This site poses a problem of mixed chemistry: a binder has to cover a largely helical patch of aromatic and aliphatic side chains while accommodating the charged residues beside them. The target is a TIGR02293 family antitoxin from Flavobacteriaceae, and the binder is a nanobody. All structures and outcomes here are computed, not measured.

Target sequence: MTAVSPLDFDSFENKGLLRYLNIDIPLRNMYDFIELSRNGIDKKALLHLAKTIDFDVKELSHVLNMSERTIQRYDLNKKLNTEASAKVLQLAKLYAKGENIFGDLSRFKSWMEHPSVALAMKKPKELLDTTFGFQLLNEELVRIEHGIFA

Starting nanobody: QVQLVETGGGLVQPGGSLRLSCTASGFNITNSFTYWVRQAPGKGLEWLSEIFVLAGYISYADSVKGRFTISRDNAKNTLYLQMNSLQPDDTAVYFCAKDKGNRGPRDPGDLYWGQGTQVTVSS

Predicted structure:
Amino acid sequence: MTAVSPLDFDSFENKGLLRYLNIDIPLRNMYDFIELSRNGIDKKALLHLAKTIDFDVKELSHVLNMSERTIQRYDLNKKLNTEASAKVLQLAKLYAKGENIFGDLSRFKSWMEHPSVALAMKKPKELLDTTFGFQLLNEELVRIEHGIFA
Amino acid sequence: QVQLVETGGGLVQPGGSLRLSCTASGFNITNSFTYWVRQAPGKGLEWLSEIFVLAGYISYADSVKGRFTISRDNAKNTLYLQMNSLQPDDTAVYFCAKDKGNRGPRDPGDLYWGQGTQVTVSS
């Protein structure tokens, strides 16, 4: 079984990585992505993501399961642990997918912040504190995406 | 081919109401971003509202929030704009528009446009 095409993967993931995390490293396959998580995402990249998707430190605290004070005390080059780094990458990928589906990051940010009938009138942003919430949001985005092309 | 036809414009007194209709053909309004946009005399385009039915997404410009309501009738493939509390500065040609499938930033060249309907708010 062949891996995802290098051209498709690199084009899509590199653009998201640079845009959301300001990381200019070529991603050629999923193993590069895994290794990035293991090496750790630094606070500078975290702050770039937070600014891009309009998250404050309290919202980051909930997603990363880290106290606000811990996040604030890190210097810019401090690496997040593997679990927190993976959550940062998941968050960036979720927003990249949403931007693609909605065509505009501003539209997707608005959708994330407003109660959704499909999500029992919960705000999508409120669901980001658990893996199941991430799964639910990804499933909803897939449903929307498939409905566009139905 | 994609077509959009606006109706419902006219002359109305300040404080009055109008309901604009946009009848679409050649595409399904539920699967696309669709918009209401206006252009006042001598002015640029002002984006008023957008809707993406499939996602349950609606957005309004601050200038019309609370006064204008976008809605649709899926069976008639028709988009509506209910405009209340109209004032003279709401005088403009009102257009509906649809994205060309790229769903990128709002670029007038990347949209299908209707011909527009004139709304005039005057004593």
């Amino acid at each position: 079984m062949t891996a995802v095409s290098p051209l498709d993967f690199d084009s899509f993931e590199n653009k998201g990585l640079l845009r959301y995390l300001n990381i200019d490293i070529p991603l050629r396959n999923m193993y590069d992505f895994i290794e990035l998580s293991r090496n750790g995402i630094d606070k500078k990249a975290l702050l770039h993501l937070a600014k891009t998707i309009d998250f404050d430190v309290k919202e980051l605290s909930h997603v990363l399961n880290m106290s606000e004070r811990t996040i604030q005390r890190y210097d810019l080059n401090k690496k997040l642990n593997t679990e927190a780094s993976a959550k940062v990458l998941q968050l960036a990928k979720l927003y990249a997918k949403g931007e693609n589906i909605f065509g505009d990051l501003s539209r997707f940010k608005s959708w994330m912040e407003h109660p959704s009938v499909a999500l029992a009138m919960k705000k999508p942003k409120e669901l980001l504190d658990t893996t199941f919430g991430f799964q639910l949001l990804n499933e909803e985005l897939v449903r929307i995406e498939h409905g566009i092309f139905a | 081919q994609v077509q959009l036809v606006e109706t419902g414009g006219g002359l109305v007194q300040p404080g009055g109401s109008l309901r604009l209709s946009c009848t679409a053909s050649g595409f399904n309004i539920t699967n696309s971003f669709t918009y209401w946009v206006r252009q006042a005399p001598g002015k640029g385009l002002e984006w008023l509202s957008e809707i993406f039915v499939l996602a349950g997404y609606i957005s309004y410009a601050d200038s019309v929030k609370g006064r204008f309501t976008i809605s649709r009738d899926n069976a008639k493939n028709t988009l509506y704009l209910q405009m209340n509390s109209l004032q003279p500065d709401d005088t403009a040609v009102y257009f509906c528009a649809k994205d060309k499938g790229n769903r990128g930033p709002r670029d007038p060249g990347d949209l299908y446009w209707g011909q527009g309907t004139q709304v005039t708010v005057s004593s």

Numbering runs sequentially along each chain, with no antibody scheme. Initially, the nanobody's CDR2 lies across target F102, W111, I144 and I148, while its F33, Y35, E50 and Y57 surround target R107. Each round modifies the best design so far, called the reference.

## Round 1: CDR3 charges

In the P105K, R106E variant, predicted binding is far weaker than in the reference. Binder P105 has no steady contact, and R106 sits near target R107. Reversing that charge looks attractive, yet no reliable complex emerges, and the contacts do not explain why.

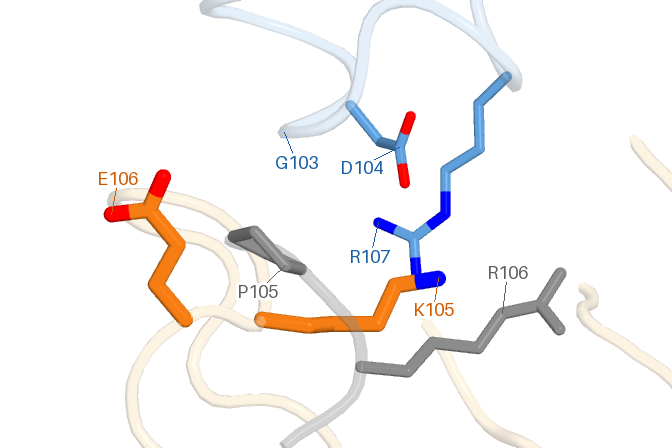
R106E and P105K are overlaid on the reference pose, old side chains gray and new orange, with target G103, D104 and R107 in blue. In every panel, a dashed line is a polar contact in that particular model; the text counts only contacts that most of the models share.

## Round 2: Around target F102

With F33Y, A55M and Y57W, modelled binding strength shrinks sharply. All three original residues touch target F102, and A55 also hydrogen-bonds through its backbone to target W111. Every replacement is larger, so crowding may explain why the variant finds no convincing pose.

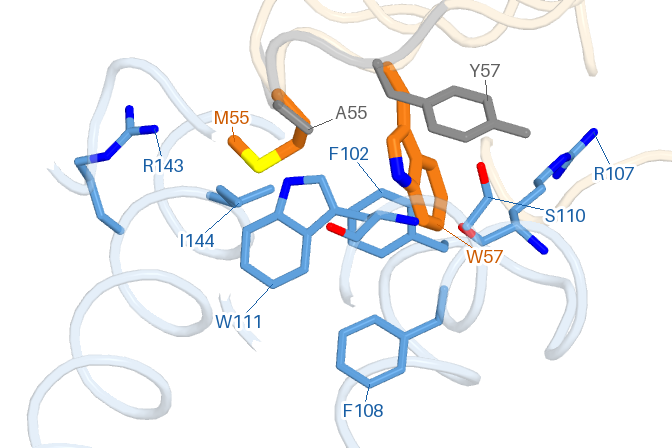
Y57W and A55M are superimposed on the reference pose near target F102, R107, W111 and I144.

## Round 3: Redistributing bulk

Combining N31Q, F33L and F52W is expected to lower affinity greatly. Binder N31 only grazes the target, but F33 rests on target F102 and R107, and F52 on F102, I144 and I148. Losing one ring or enlarging the other could spoil that fit, though the new contacts are uncertain.

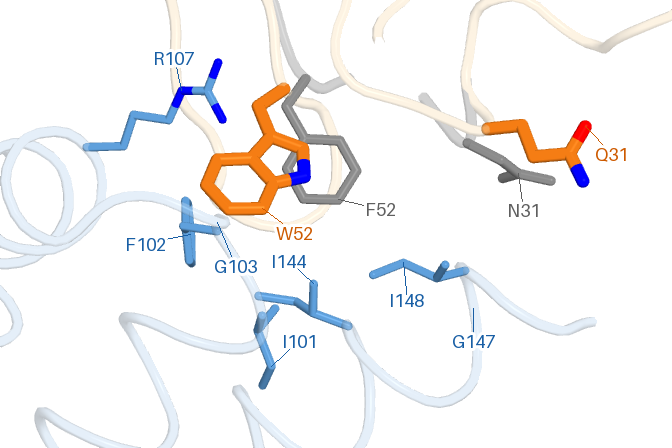
F52W and N31Q are placed on the reference pose beside target F102, I144, G147 and I148.

## Round 4: Leucine and serine

With F52L and P105S, predicted affinity increases, and this becomes the reference. Binder L52 keeps target I148 but gives up F102 and I144, while S105, like the proline, has no lasting contact.

Elsewhere, binder N31 settles against target G147, binder N102 hydrogen-bonds to the backbone of target I148, and the backbone of binder G104 bonds to target R107. Hydrogen bonds from binder Y35 to target R107 and from binder R103 to the target I101 backbone disappear. A smaller side chain or a freer CDR3 may let the loops reseat, but neither change can claim the credit alone.

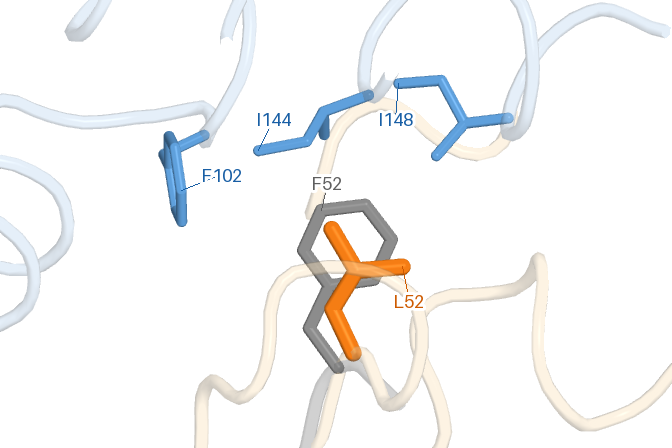
F52L is shown with target F102, I144 and I148.

## Round 5: Leucine at 57

Taken alone, Y57L is predicted to bind far less tightly than the reference. The tyrosine lies against target F102 and R107, whereas the leucine variant cannot be placed reliably. A flat ring suits both phenyl and guanidinium neighbours, so hydrophobicity alone is probably insufficient.

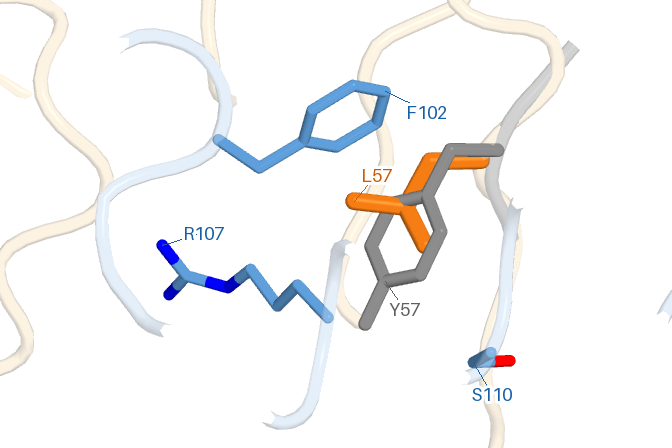
Y57L is overlaid on the reference pose near target F102, R107 and S110.

## Round 6: A change in each loop

By the model's reckoning, the T30I, L54I, R103K variant is a stronger binder, and all three changes carry forward. Binder position 30 still has no steady contact. I54 retains the backbone hydrogen bond to target R143 and the packing on I144 and G147, and binder K103 meets target F149 as the arginine does. These unchanged contacts leave the gain unexplained.

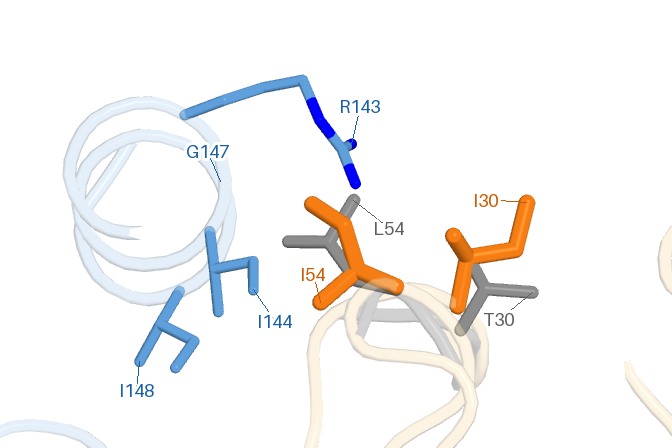
L54I and T30I appear with target R143, I144, G147 and I148.

## Round 7: Tryptophan at 33

In the F33W variant, computed binding is stronger, making it the new reference. The indole touches the same target residues, F102 and R107, and plausibly offers them a broader face. Binder R106 also gains a salt bridge to target D104, while binder E50 stops packing against target R107 but keeps its salt bridge.

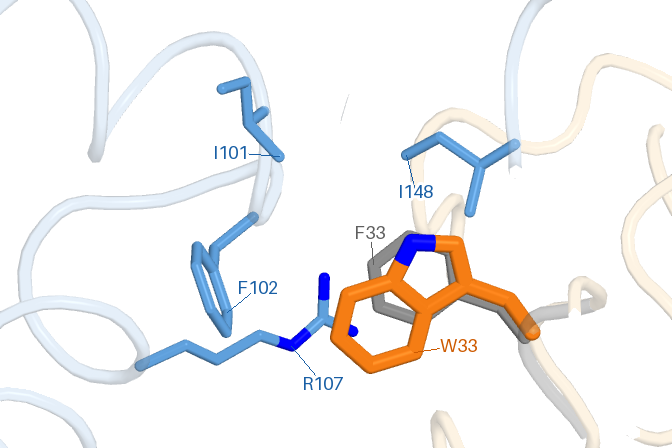
F33W is shown among target I101, F102, R107 and I148.

## Round 8: Moving an arginine

For L52F, Y57R and R106H together, predicted binding falls steeply, with no dependable pose. The changes reverse the leucine substitution beside target I148, replace a ring with a positive charge near target R107, and remove the arginine paired with target D104. Any of these could contribute.

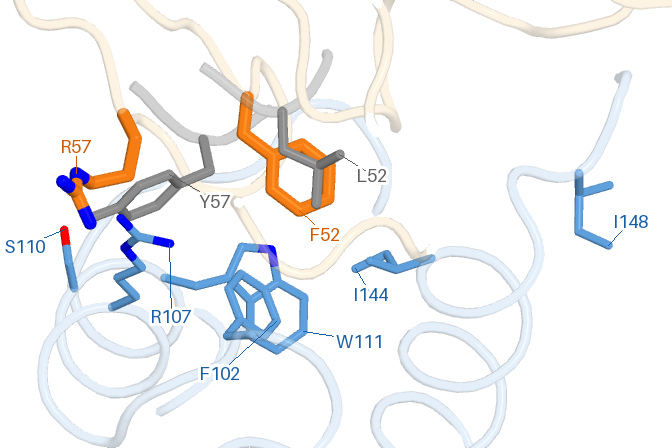
Y57R and L52F appear with target F102, R107, I144 and I148.

## Round 9: Within CDR3

N102D with G104T is expected to reduce affinity severely. In the reference, binder N102 leans on target I148 and the G104 backbone bonds to target R107. The variant's placement is unresolved, but a carboxylate is a poor neighbour for isoleucine, and threonine may resist a conformation that glycine allows.

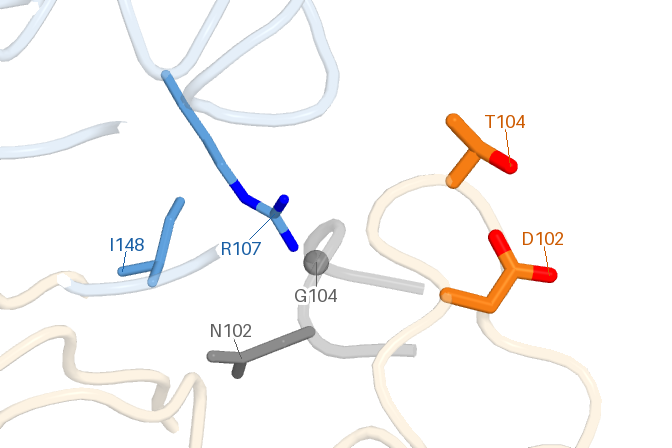
G104T and N102D are laid onto the reference pose beside target R107 and I148.

## Round 10: Partners of target R107

With E50Y and G104M, predicted affinity drops a long way, and no clear binding mode remains. Tyrosine cannot replace the glutamate's salt bridge to target R107, and methionine may disturb the glycine's backbone bond to that same residue.

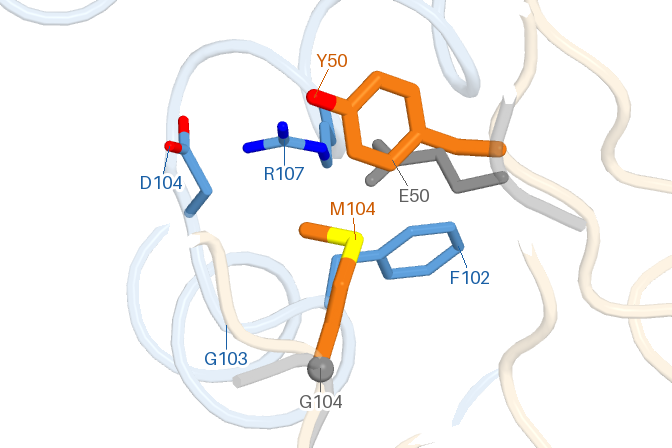
G104M and E50Y are shown near target F102, D104 and R107.

## Round 11: Adding acids

The N31E, Y57D, R106F variant is modelled as binding much less tightly, without a settled pose. Binder N31 now hydrogen-bonds to the backbone of target G147, a role glutamate may not fill. Aspartate could complement target R107 but offers no ring to target F102, and phenylalanine cannot form a salt bridge with target D104.

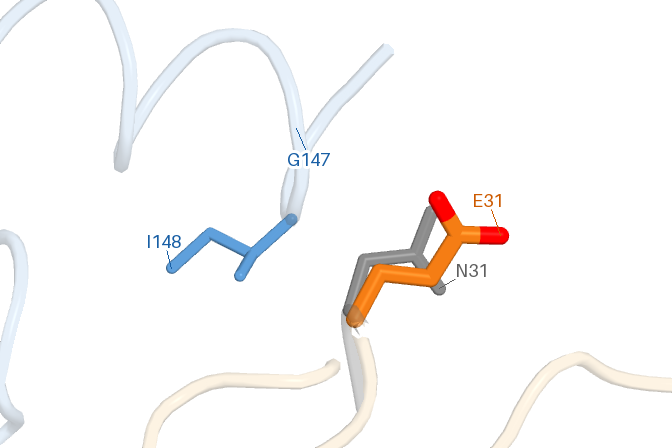
N31E is superimposed on the reference pose by target G147 and I148.

## Round 12: Relocating tyrosine

By the model's reckoning, Y35I, A55Y and Y57I make a far weaker binder whose position is uncertain. Binder Y35 only brushes target R107, so I suspect the other changes more. Tyrosine may not fit where A55 nestles against target F102 and I144, and position 57 again loses its ring.

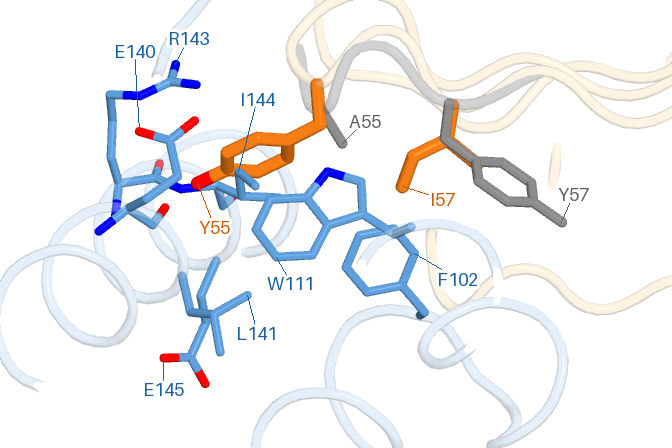
A55Y and Y57I are overlaid on the reference pose near target F102, W111, R143 and I144.

## Round 13: Positions 50, 57 and 101

In the E50S, Y57Q, G101W variant, predicted binding is much weaker, with no trustworthy complex. Target R107 loses both a carboxylate partner and an aromatic neighbour, which may be explanation enough. Binder G101 has no steady contact, though tryptophan could alter its loop.

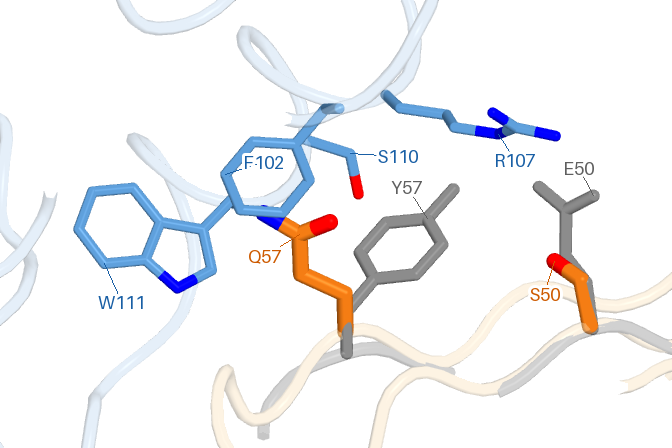
Y57Q and E50S are placed on the reference pose with target F102, R107 and W111.

## Round 14: Around target I148

With L52V, N102P and R106Y, computed binding strength shrinks greatly and the pose is undetermined. Binder L52 and N102 both touch target I148; valine may fall short of it, and proline may redirect CDR3. Tyrosine also forfeits the charge that pairs with target D104.

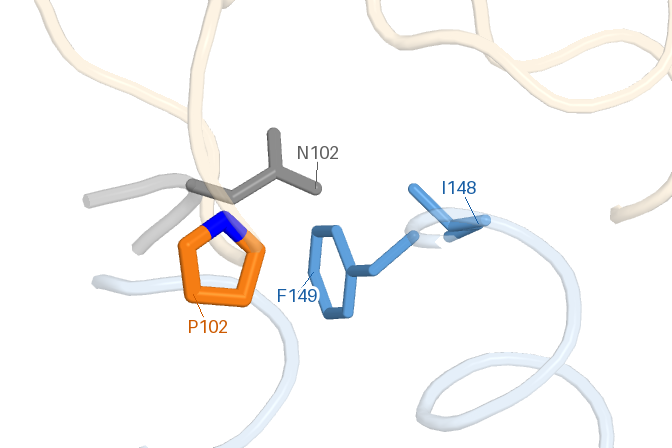
N102P appears beside target I148 and F149.

## Round 15: Isoleucine at 33

W33I alone is expected to lower affinity drastically. Without the indole against target F102 and R107, no credible pose is found. Since phenylalanine also supports the modelled complex, an aromatic face seems to matter here.

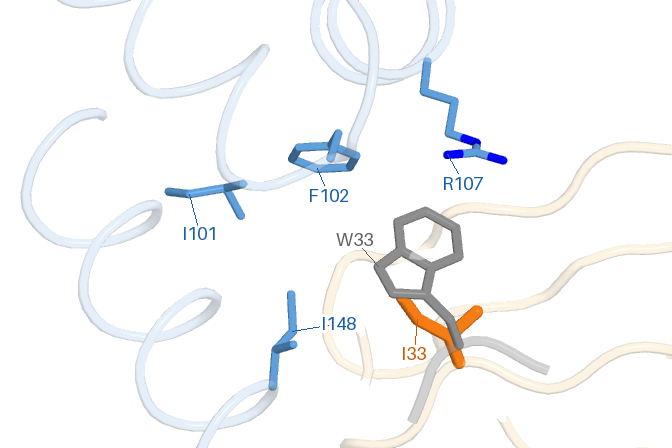
W33I is laid onto the reference pose among target I101, F102, R107 and I148.

## Round 16: Positions 57, 101 and 103

With Y57F, G101N and K103R, predicted affinity stays about the same, and the reference is kept. Binder F57 preserves the packing on target F102 and R107, suggesting that the hydroxyl is dispensable. Binder N101 gains a glancing contact with target F149. Binder K103, which by now only skims target F102, G103 and R107, gives way to an arginine resting on F149.

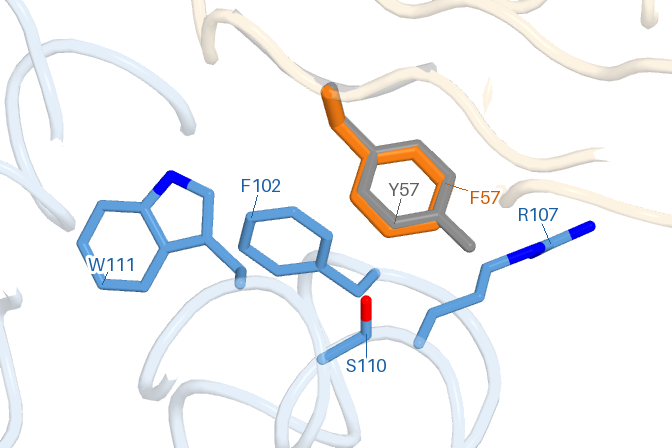
Y57F is shown with target F102, R107, S110 and W111.

## What the target wants

The best design comes from round 7. It carries T30I, F33W, F52L, L54I, R103K and P105S, and is predicted to bind far better than the start, in a confidently modelled pose.

Final nanobody: QVQLVETGGGLVQPGGSLRLSCTASGFNIINSWTYWVRQAPGKGLEWLSEILVIAGYISYADSVKGRFTISRDNAKNTLYLQMNSLQPDDTAVYFCAKDKGNKGSRDPGDLYWGQGTQVTVSS

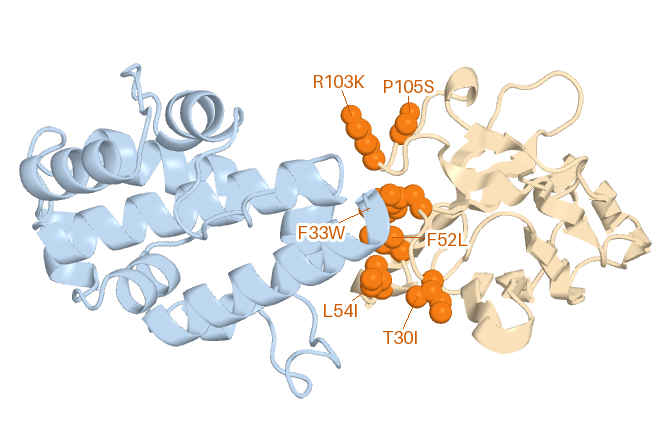
The final complex shows the target in pale blue and the binder in pale orange, with changed side chains as orange spheres.

The predictions most clearly favor aromatic faces against target F102 and R107: tryptophan at binder position 33, and tyrosine or probably phenylalanine at 57. Over target I144, G147 and I148, they favor the binder's aliphatic L52, I54 and small A55, flanked by N31 and N102, with CDR2 backbone bonds to target R143 and W111.

They also favor keeping binder E50 and G104 as partners for target R107, and binder R106 for target D104, although these were only changed in combination. Aliphatic replacements at binder positions 33 and 57 are the clearest thing to avoid, followed more tentatively by bulk at 55 or 104 and the loss of either salt bridge.